# A helical minibinder against a Lacticaseibacillus reverse transcriptase-like protein

The starting design is a 63-residue minibinder that lays two helices against a reverse transcriptase-like protein from Lacticaseibacillus.

Target sequence, possibly one domain of the protein: MLKLYTDAATKGNPGPSAAGLLIVDGAHTVERGLALGNMDNHSAEFAAAIAGLKLLVQLGYAGQNVTLISDSQVLIDALGNGYSKHHPAALDQLQTLADAFPMLIPTWQNDHRNKGAHTLALRKLAEIEREDG

Starting binder: MDRFEYLALLFRLQARFYIRAARYAEDNLGPERARRVKERARRRFLRFLRSLRRQIRRELARQ

The two are predicted to dock like this:
Amino acid sequence: MLKLYTDAATKGNPGPSAAGLLIVDGAHTVERGLALGNMDNHSAEFAAAIAGLKLLVQLGYAGQNVTLISDSQVLIDALGNGYSKHHPAALDQLQTLADAFPMLIPTWQNDHRNKGAHTLALRKLAEIEREDG
Amino acid sequence: MDRFEYLALLFRLQARFYIRAARYAEDNLGPERARRVKERARRRFLRFLRSLRRQIRRELARQ
């Protein structure tokens, strides 16, 4: 099953934010970091997941079963419950993107298990700060 | 794990997520919002079932 790891890094809360995206397809991996703009840390986790699903579609993975892995309990609960009190628009966008996949399984893993995506997010945030500095 | 066992596992996982969303909506949301959440969860589950049916047919054709 295809694995998508997502994480976000935010300086401050709210503040400049970046996503780290790691796709694992057997022995093949794809790594991406991207700027998210200014937002709070929970909003950044939703934005990172949105960016990850968009990347999967862009790379031609629509129609495959996907495990989405994050250390954000807020994100994983929203996806599992199908409802979010504080992030309804972001959840709606995630659910629309999820329609491209026959199966999308949200899975929580602690930050130790999400080091690849975490590192990508931190590297991108550091790049953003240098460019602004 | 053989192919049919794997497909059965996928069904259990997706069914758990459908049931989770339906139960959450019944327990925590007003009637209109609960209906919308359950309808979306149902559409996603039916999409999965169509995909599963195709996978089962492909595996049967290989035997």
């Amino acid at each position: 099953m295809l694995k998508l790891y997502t994480d976000a890094a935010t300086k401050g809360n709210p503040g400049p934010s970046a996503a780290g995206l790691l796709i694992v397809d057997g022995a093949h991996t794809v790594e991406r970091g991207l700027a998210l703009g200014n937002m709070d840390n929970h909003s950044a986790e939703f934005a990172a997941a949105i960016a990850g699903l968009k990347l999967l579609v862009q790379l031609g993975y629509a129609g495959q079963n996907v495990t989405l892995i994050s250390d954000s309990q807020v994100l994983i609960d929203a996806l599992g419950n199908g409802y979010s009190k504080h992030h309804p628009a972001a959840l709606d966008q995630l659910q629309t993107l999820a329609d491209a996949f026959p199966m999308l399984i949200p899975t929580w893993q602690n930050d130790h298990r999400n080091k690849g995506a975490h590192t990508l997010a931190l590297r991108k945030l550091a790049e953003i700060e240098r460019e602004d500095g | 794990m053989d192919r049919f066992e794997y497909l059965a596992l996928l069904f259990r996982l997706q069914a758990r997520f459908y049931i989770r969303a339906a139960r959450y909506a019944e327990d925590n949301l007003g009637p209109e919002r609960a209906r919308r959440v359950k309808e979306r969860a149902r559409r996603r589950f039916l999409r999965f079932l169509r995909s599963l049916r195709r996978q089962i047919r492909r595996e049967l054709a290989r035997q």

Binder helix 1 runs from the target's strand at M103–P106 to its D77–Y83 region, where the binder's R20 forms a salt bridge with D77. Helix 2 faces the target's D92–D99 helix and reaches P102 and M103.

All structures and binding effects here are computed estimates, which only experiments could confirm. Each variant changes one binder residue in the baseline, the best design so far.

## The target's D92 helix, M1 and L79–G82 turn

R40L alters binder helix 2, where the arginine forms a salt bridge with the target's D92 and hydrogen-bonds to and packs against Q95. Is there any binding penalty?

Prediction: Yes, a large one. The variant has no reliable pose on the target. Leucine offers neither charge nor side-chain hydrogen bonds, which this polar patch probably needs. R40 stays.

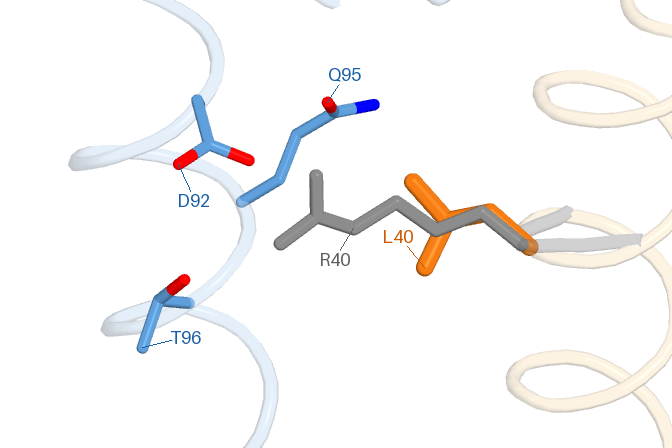
R40L laid onto the baseline's pose near D92, Q95 and T96, with the old side chain gray, the new one orange and target residues blue. These views use one predicted model apiece and draw its polar contacts as dashes; the discussion ignores those that don't recur across predictions.

Y6N replaces a helix 1 tyrosine that only grazes the target's M1. Does it affect binding?

Prediction: It seems to, and binding weakens. N6 finds no lasting partner, and the binder's L13 loses the target's M103. So faint an original contact hardly explains the loss. Y6 stays.

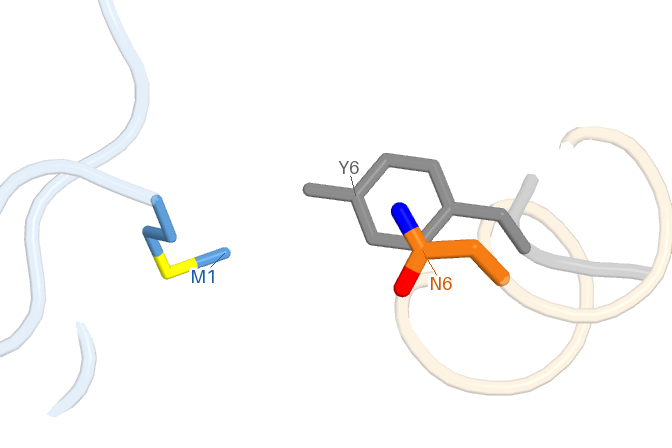
Y6N beside the target's M1.

A21Q lengthens a helix 1 residue that just brushes the target's G80 and N81. Keep or toss, binding-wise?

Prediction: Keep; binding improves. Q21 hydrogen-bonds to the backbone of the target's L79 and packs against N81 and G82. The binder's R44 also engages the target's A98 and D99, while V37 loses G82. Glutamine likely succeeds by reaching the backbone with its amide. This is the new baseline.

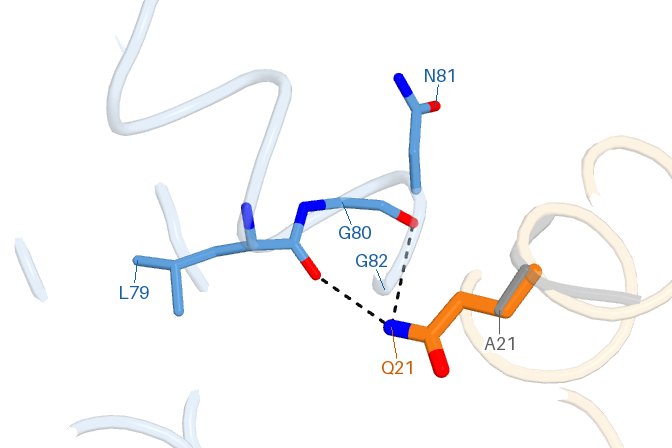
A21Q beside the target's L79, G80, N81 and G82.

Q21Y puts an aromatic ring in place of that glutamine and its bond to the target's L79. Does this variant bind more tightly than the baseline?

Prediction: No, far less tightly. No dependable binding pose emerges. Tyrosine can hydrogen-bond too, but its rigid ring probably cannot place the hydroxyl where the amide sits. Q21 stays.

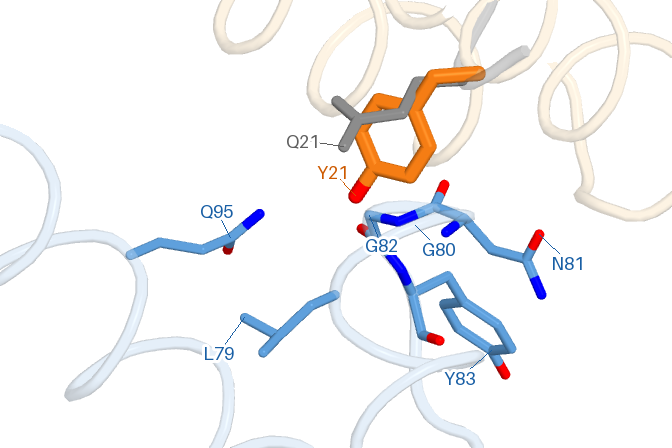
Q21Y laid onto the baseline's pose near the target's L79–Y83 and Q95.

## Around the target's M103

F48M changes a helix 2 phenylalanine that rests on the target's M103. Is the binder worse for it?

Prediction: Yes, it binds worse. M48 only skims the target's P102 and M103. Both side chains are hydrophobic, so the broad face of the ring is probably what matters. F48 stays.

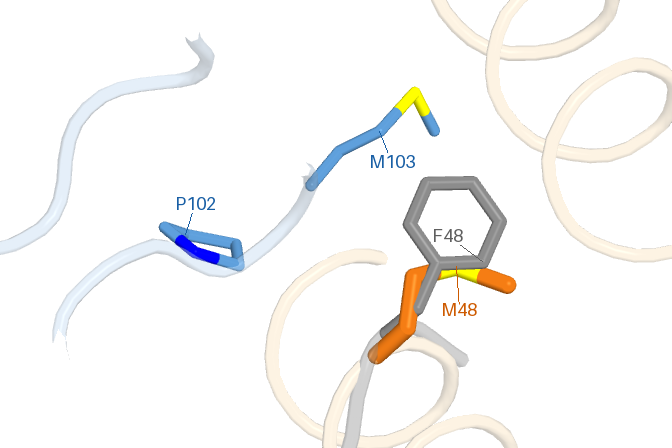
F48M beside the target's P102 and M103.

L10D puts a charge on helix 1, where leucine packs against the target's M103. Does binding pay a price?

Prediction: No, and there is no bonus either. D10 still touches M103 and adds a hydrogen bond to the target's N65, which may offset the lost hydrophobic surface. The baseline keeps L10.

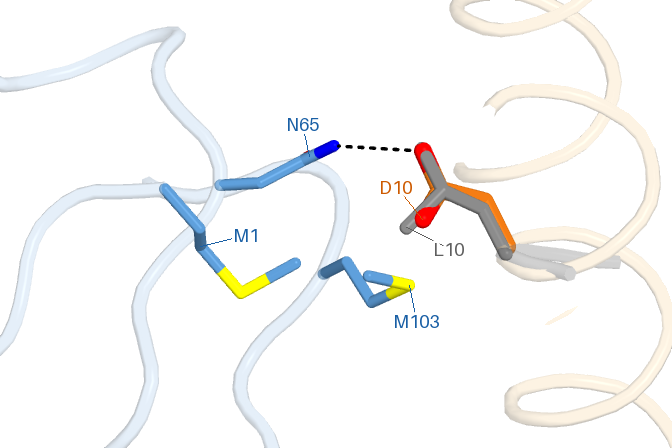
L10D among the target's M1, N65 and M103.

L10T swaps the same leucine, resting on the target's M103, for a smaller, branched residue. Does that change how the binder binds?

Prediction: It appears to, and binding improves. T10 holds on to M103, while new hydrogen bonds link the binder's Y6 to the target's N65 and the binder's R47 to the backbone of the target's D99. Threonine may preserve packing while letting its neighbors settle. T10 joins the baseline.

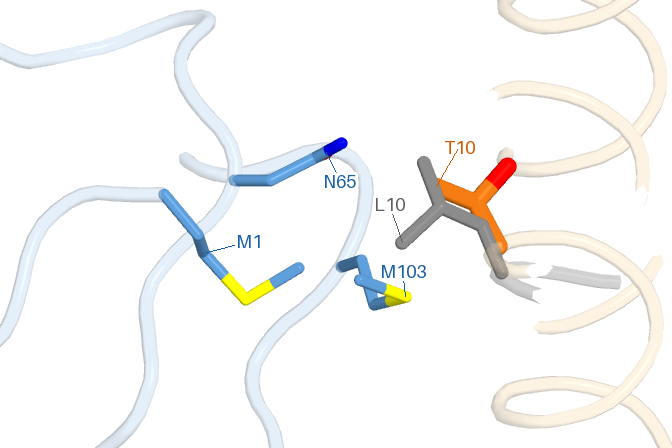
L10T among the target's M1, N65 and M103.

## The D92 helix, the turn and the strand

R40T shortens the binder residue that pairs with the target's D92 and lies against Q95. For binding, keep or toss?

Prediction: Toss; binding worsens. T40 scarcely reaches Q95, the salt bridge is gone, and the binder's R44 lets go of the target's A98. Polarity without length or charge seems insufficient. R40 stays.

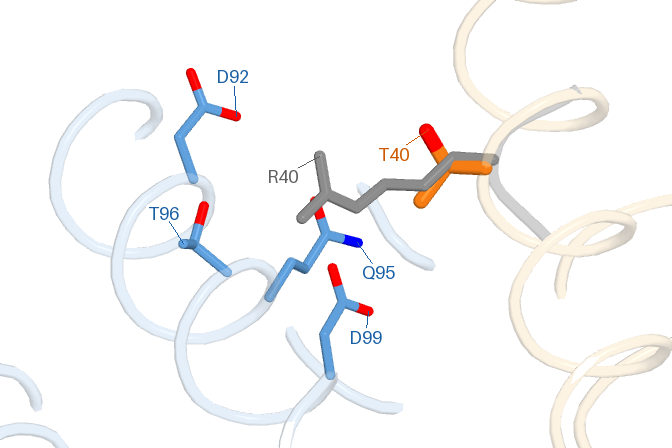
R40T facing the target's D92, Q95, T96 and D99.

Q21L trades the glutamine bonded to the target's L79 backbone for a hydrophobe of similar size. Is the grip tighter than the baseline's?

Prediction: No, much looser. The variant has no convincing position on the target. Leucine's side chain cannot hydrogen-bond, which suggests that filling the space is not enough. Q21 stays.

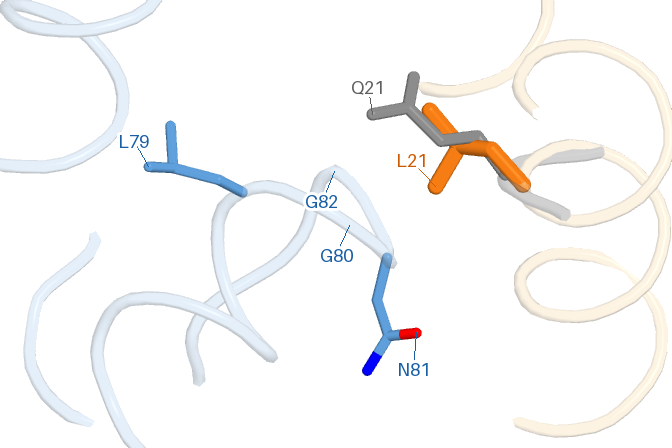
Q21L laid onto the baseline's pose near the target's L79–G82.

Q14W enlarges a helix 1 residue that packs against the target's M103. Does this make a worse binder than the baseline?

Prediction: Yes, far worse. Yet W14 spreads across the target's M103, L104 and I105, and the binder's F17 gains the target's G80. The contacts don't explain the drop, though a rigid, bulky ring may sit awkwardly against the strand. Q14 stays.

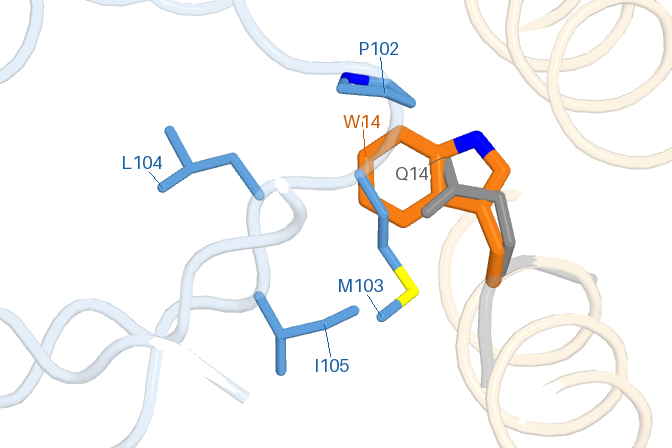
Q14W beside the target's P102–I105.

R40F offers a ring in place of the arginine that meets the target's D92 and Q95. Any cost to binding?

Prediction: Yes, a heavy one. F40 still packs against Q95 but cannot pair with D92. Leucine, threonine and phenylalanine all lack a positive charge, making the lost salt bridge the likely common cause. R40 stays.

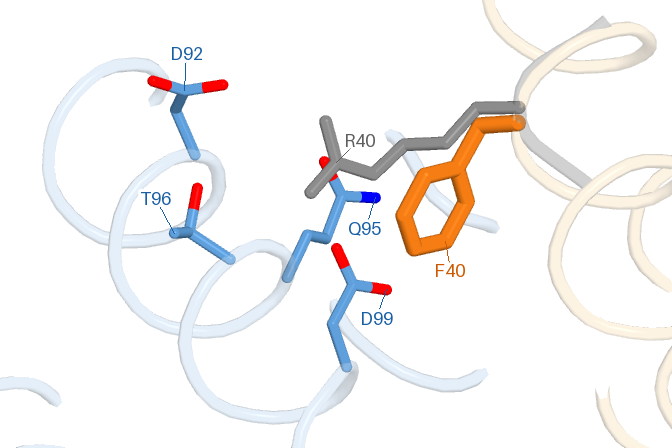
R40F facing the target's D92, Q95, T96 and D99.

Q21A restores the original alanine, now alongside T10, in place of the glutamine contacting the target's L79, N81 and G82. Is binding affected?

Prediction: It seems so, and it weakens sharply. A21 merely grazes the target's G80 and N81, and the binder's R47 loses its bond to the target's D99 backbone. Gains elsewhere, including a hydrogen bond from the binder's R40 to the target's T96, apparently cannot replace the link to L79. Q21 stays.

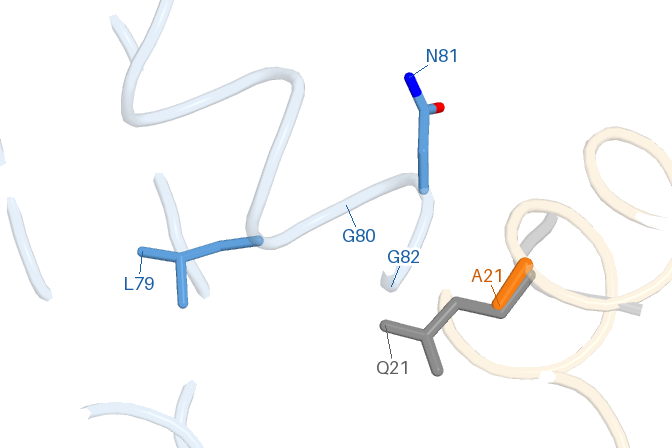
Q21A beside the target's L79–G82.

## Along the M103–P106 strand

Q14L makes the binder's glutamine on the target's M103 a branched hydrophobe. Is it one to keep or to toss?

Prediction: Toss; binding is far worse. L14 still packs against M103. The binder's L13 loses that same residue, while its R33 gains packing on the target's Y83. These shifts explain little, but leucine's fork may fit poorly where glutamine fits. Q14 stays.

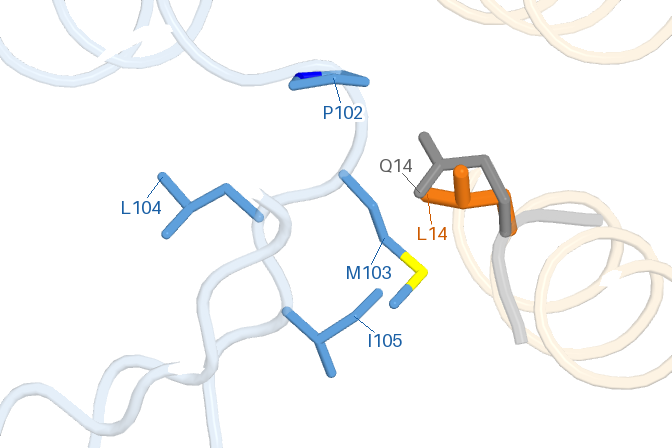
Q14L beside the target's P102–I105.

T10S removes a methyl group from the binder's threonine, which leans on the target's M103. Does the variant bind more tightly than the baseline?

Prediction: No, less tightly. S10 barely reaches the target's N65 and M103, and the binder's F17 loses the target's I105. Serine is probably too small to maintain the packing. T10 stays.

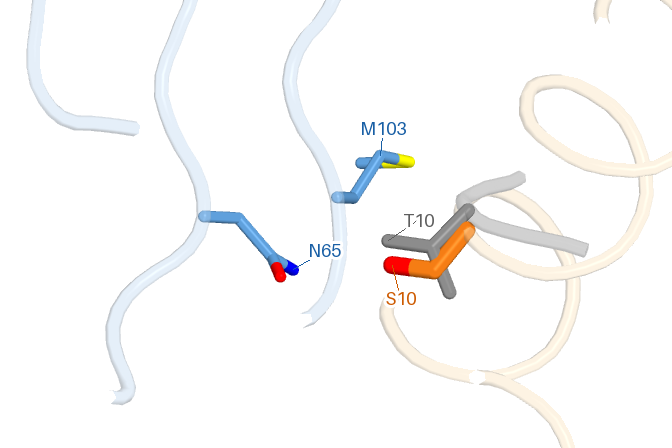
T10S between the target's N65 and M103.

Q14M replaces the glutamine lying on the target's M103 with a nonpolar chain of similar length. Is the result a poorer binder?

Prediction: No, it binds better. M14 keeps M103, and the binder's Y6 and L13 gain packing on the target's M1 and I105, respectively. The binder's F17 loses the target's L79, and its R44 loses A98. Methionine is slender and flexible like glutamine but more hydrophobic, so it may suit a space that leucine and tryptophan do not. M14 enters the baseline.

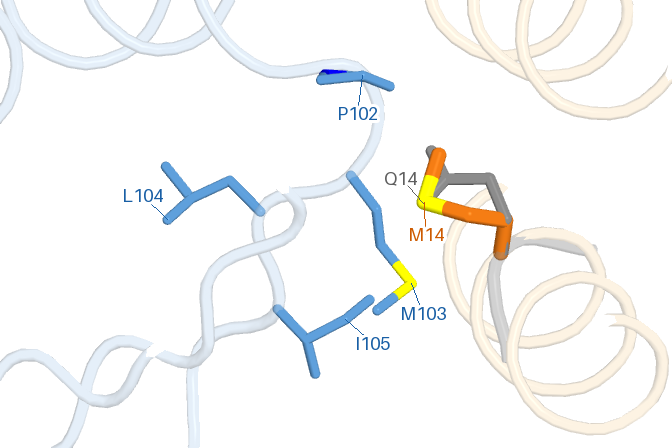
Q14M beside the target's P102–I105.

F17L trims a helix 1 ring that packs against the target's I105 and P106. Is there a binding penalty?

Prediction: None; it's a bonus. L17 sits against the target's G80 and P106, while the binder's Q21 loses G80 and its S51 loses the target's P102. The contacts give no clear reason, though a smaller hydrophobe may nestle more easily between turn and strand. L17 is carried forward.

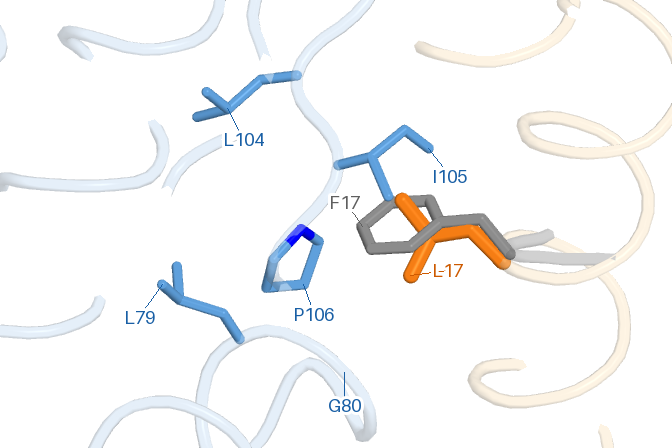
F17L between the target's L79–G80 and L104–P106.

## Beside the target's D99

R47E reverses the charge of a helix 2 residue that rests against the target's D99. Does binding respond?

Prediction: It doesn't appear to. E47 sits near the like-charged D99, but the binder's R40 and R43 now form salt bridges with that aspartate, perhaps compensating. R40 gives up the target's D92 in the exchange, and the binder's L13 and V37 also lose packing. The baseline keeps R47.

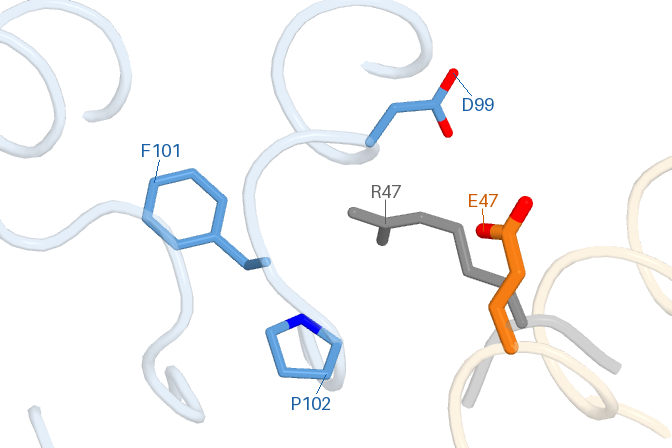
R47E near the target's D99, F101 and P102.

## What this target wants

The best design is L10T+Q14M+F17L+A21Q. It is predicted to bind far better than the starting design, with a confidently modelled interface.

Final binder: MDRFEYLALTFRLMARLYIRQARYAEDNLGPERARRVKERARRRFLRFLRSLRRQIRRELARQ

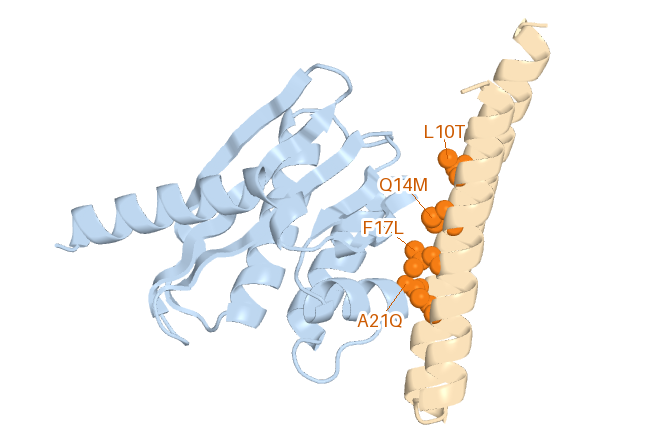
The final complex, with the target pale blue, the binder pale orange and the side chains that differ from the start as orange spheres.

The predictions favor well-placed polar anchors. Binder position 21 wants glutamine, which reaches the target's L79 backbone; alanine, leucine and tyrosine all fare much worse. Position 40 wants arginine, long and positive, facing the target's acidic D92–D99 helix. Avoid short or hydrophobic replacements there.

Around the target's M103–P106 strand, the predictions favor fit over bulk: threonine at binder position 10, flexible methionine at 14, leucine at 17 and phenylalanine at 48. Avoid serine at 10, leucine or tryptophan at 14, and methionine at 48. At position 6, tyrosine is preferred to asparagine and ends up contacting the target's M1 and N65.

Binder position 47 tolerates a charge reversal with no predicted gain. The binder's R20, Y24 and L29 contact the target's D77–Y83 region and its R44 pairs with D99, but these residues are never varied, so their importance remains untested.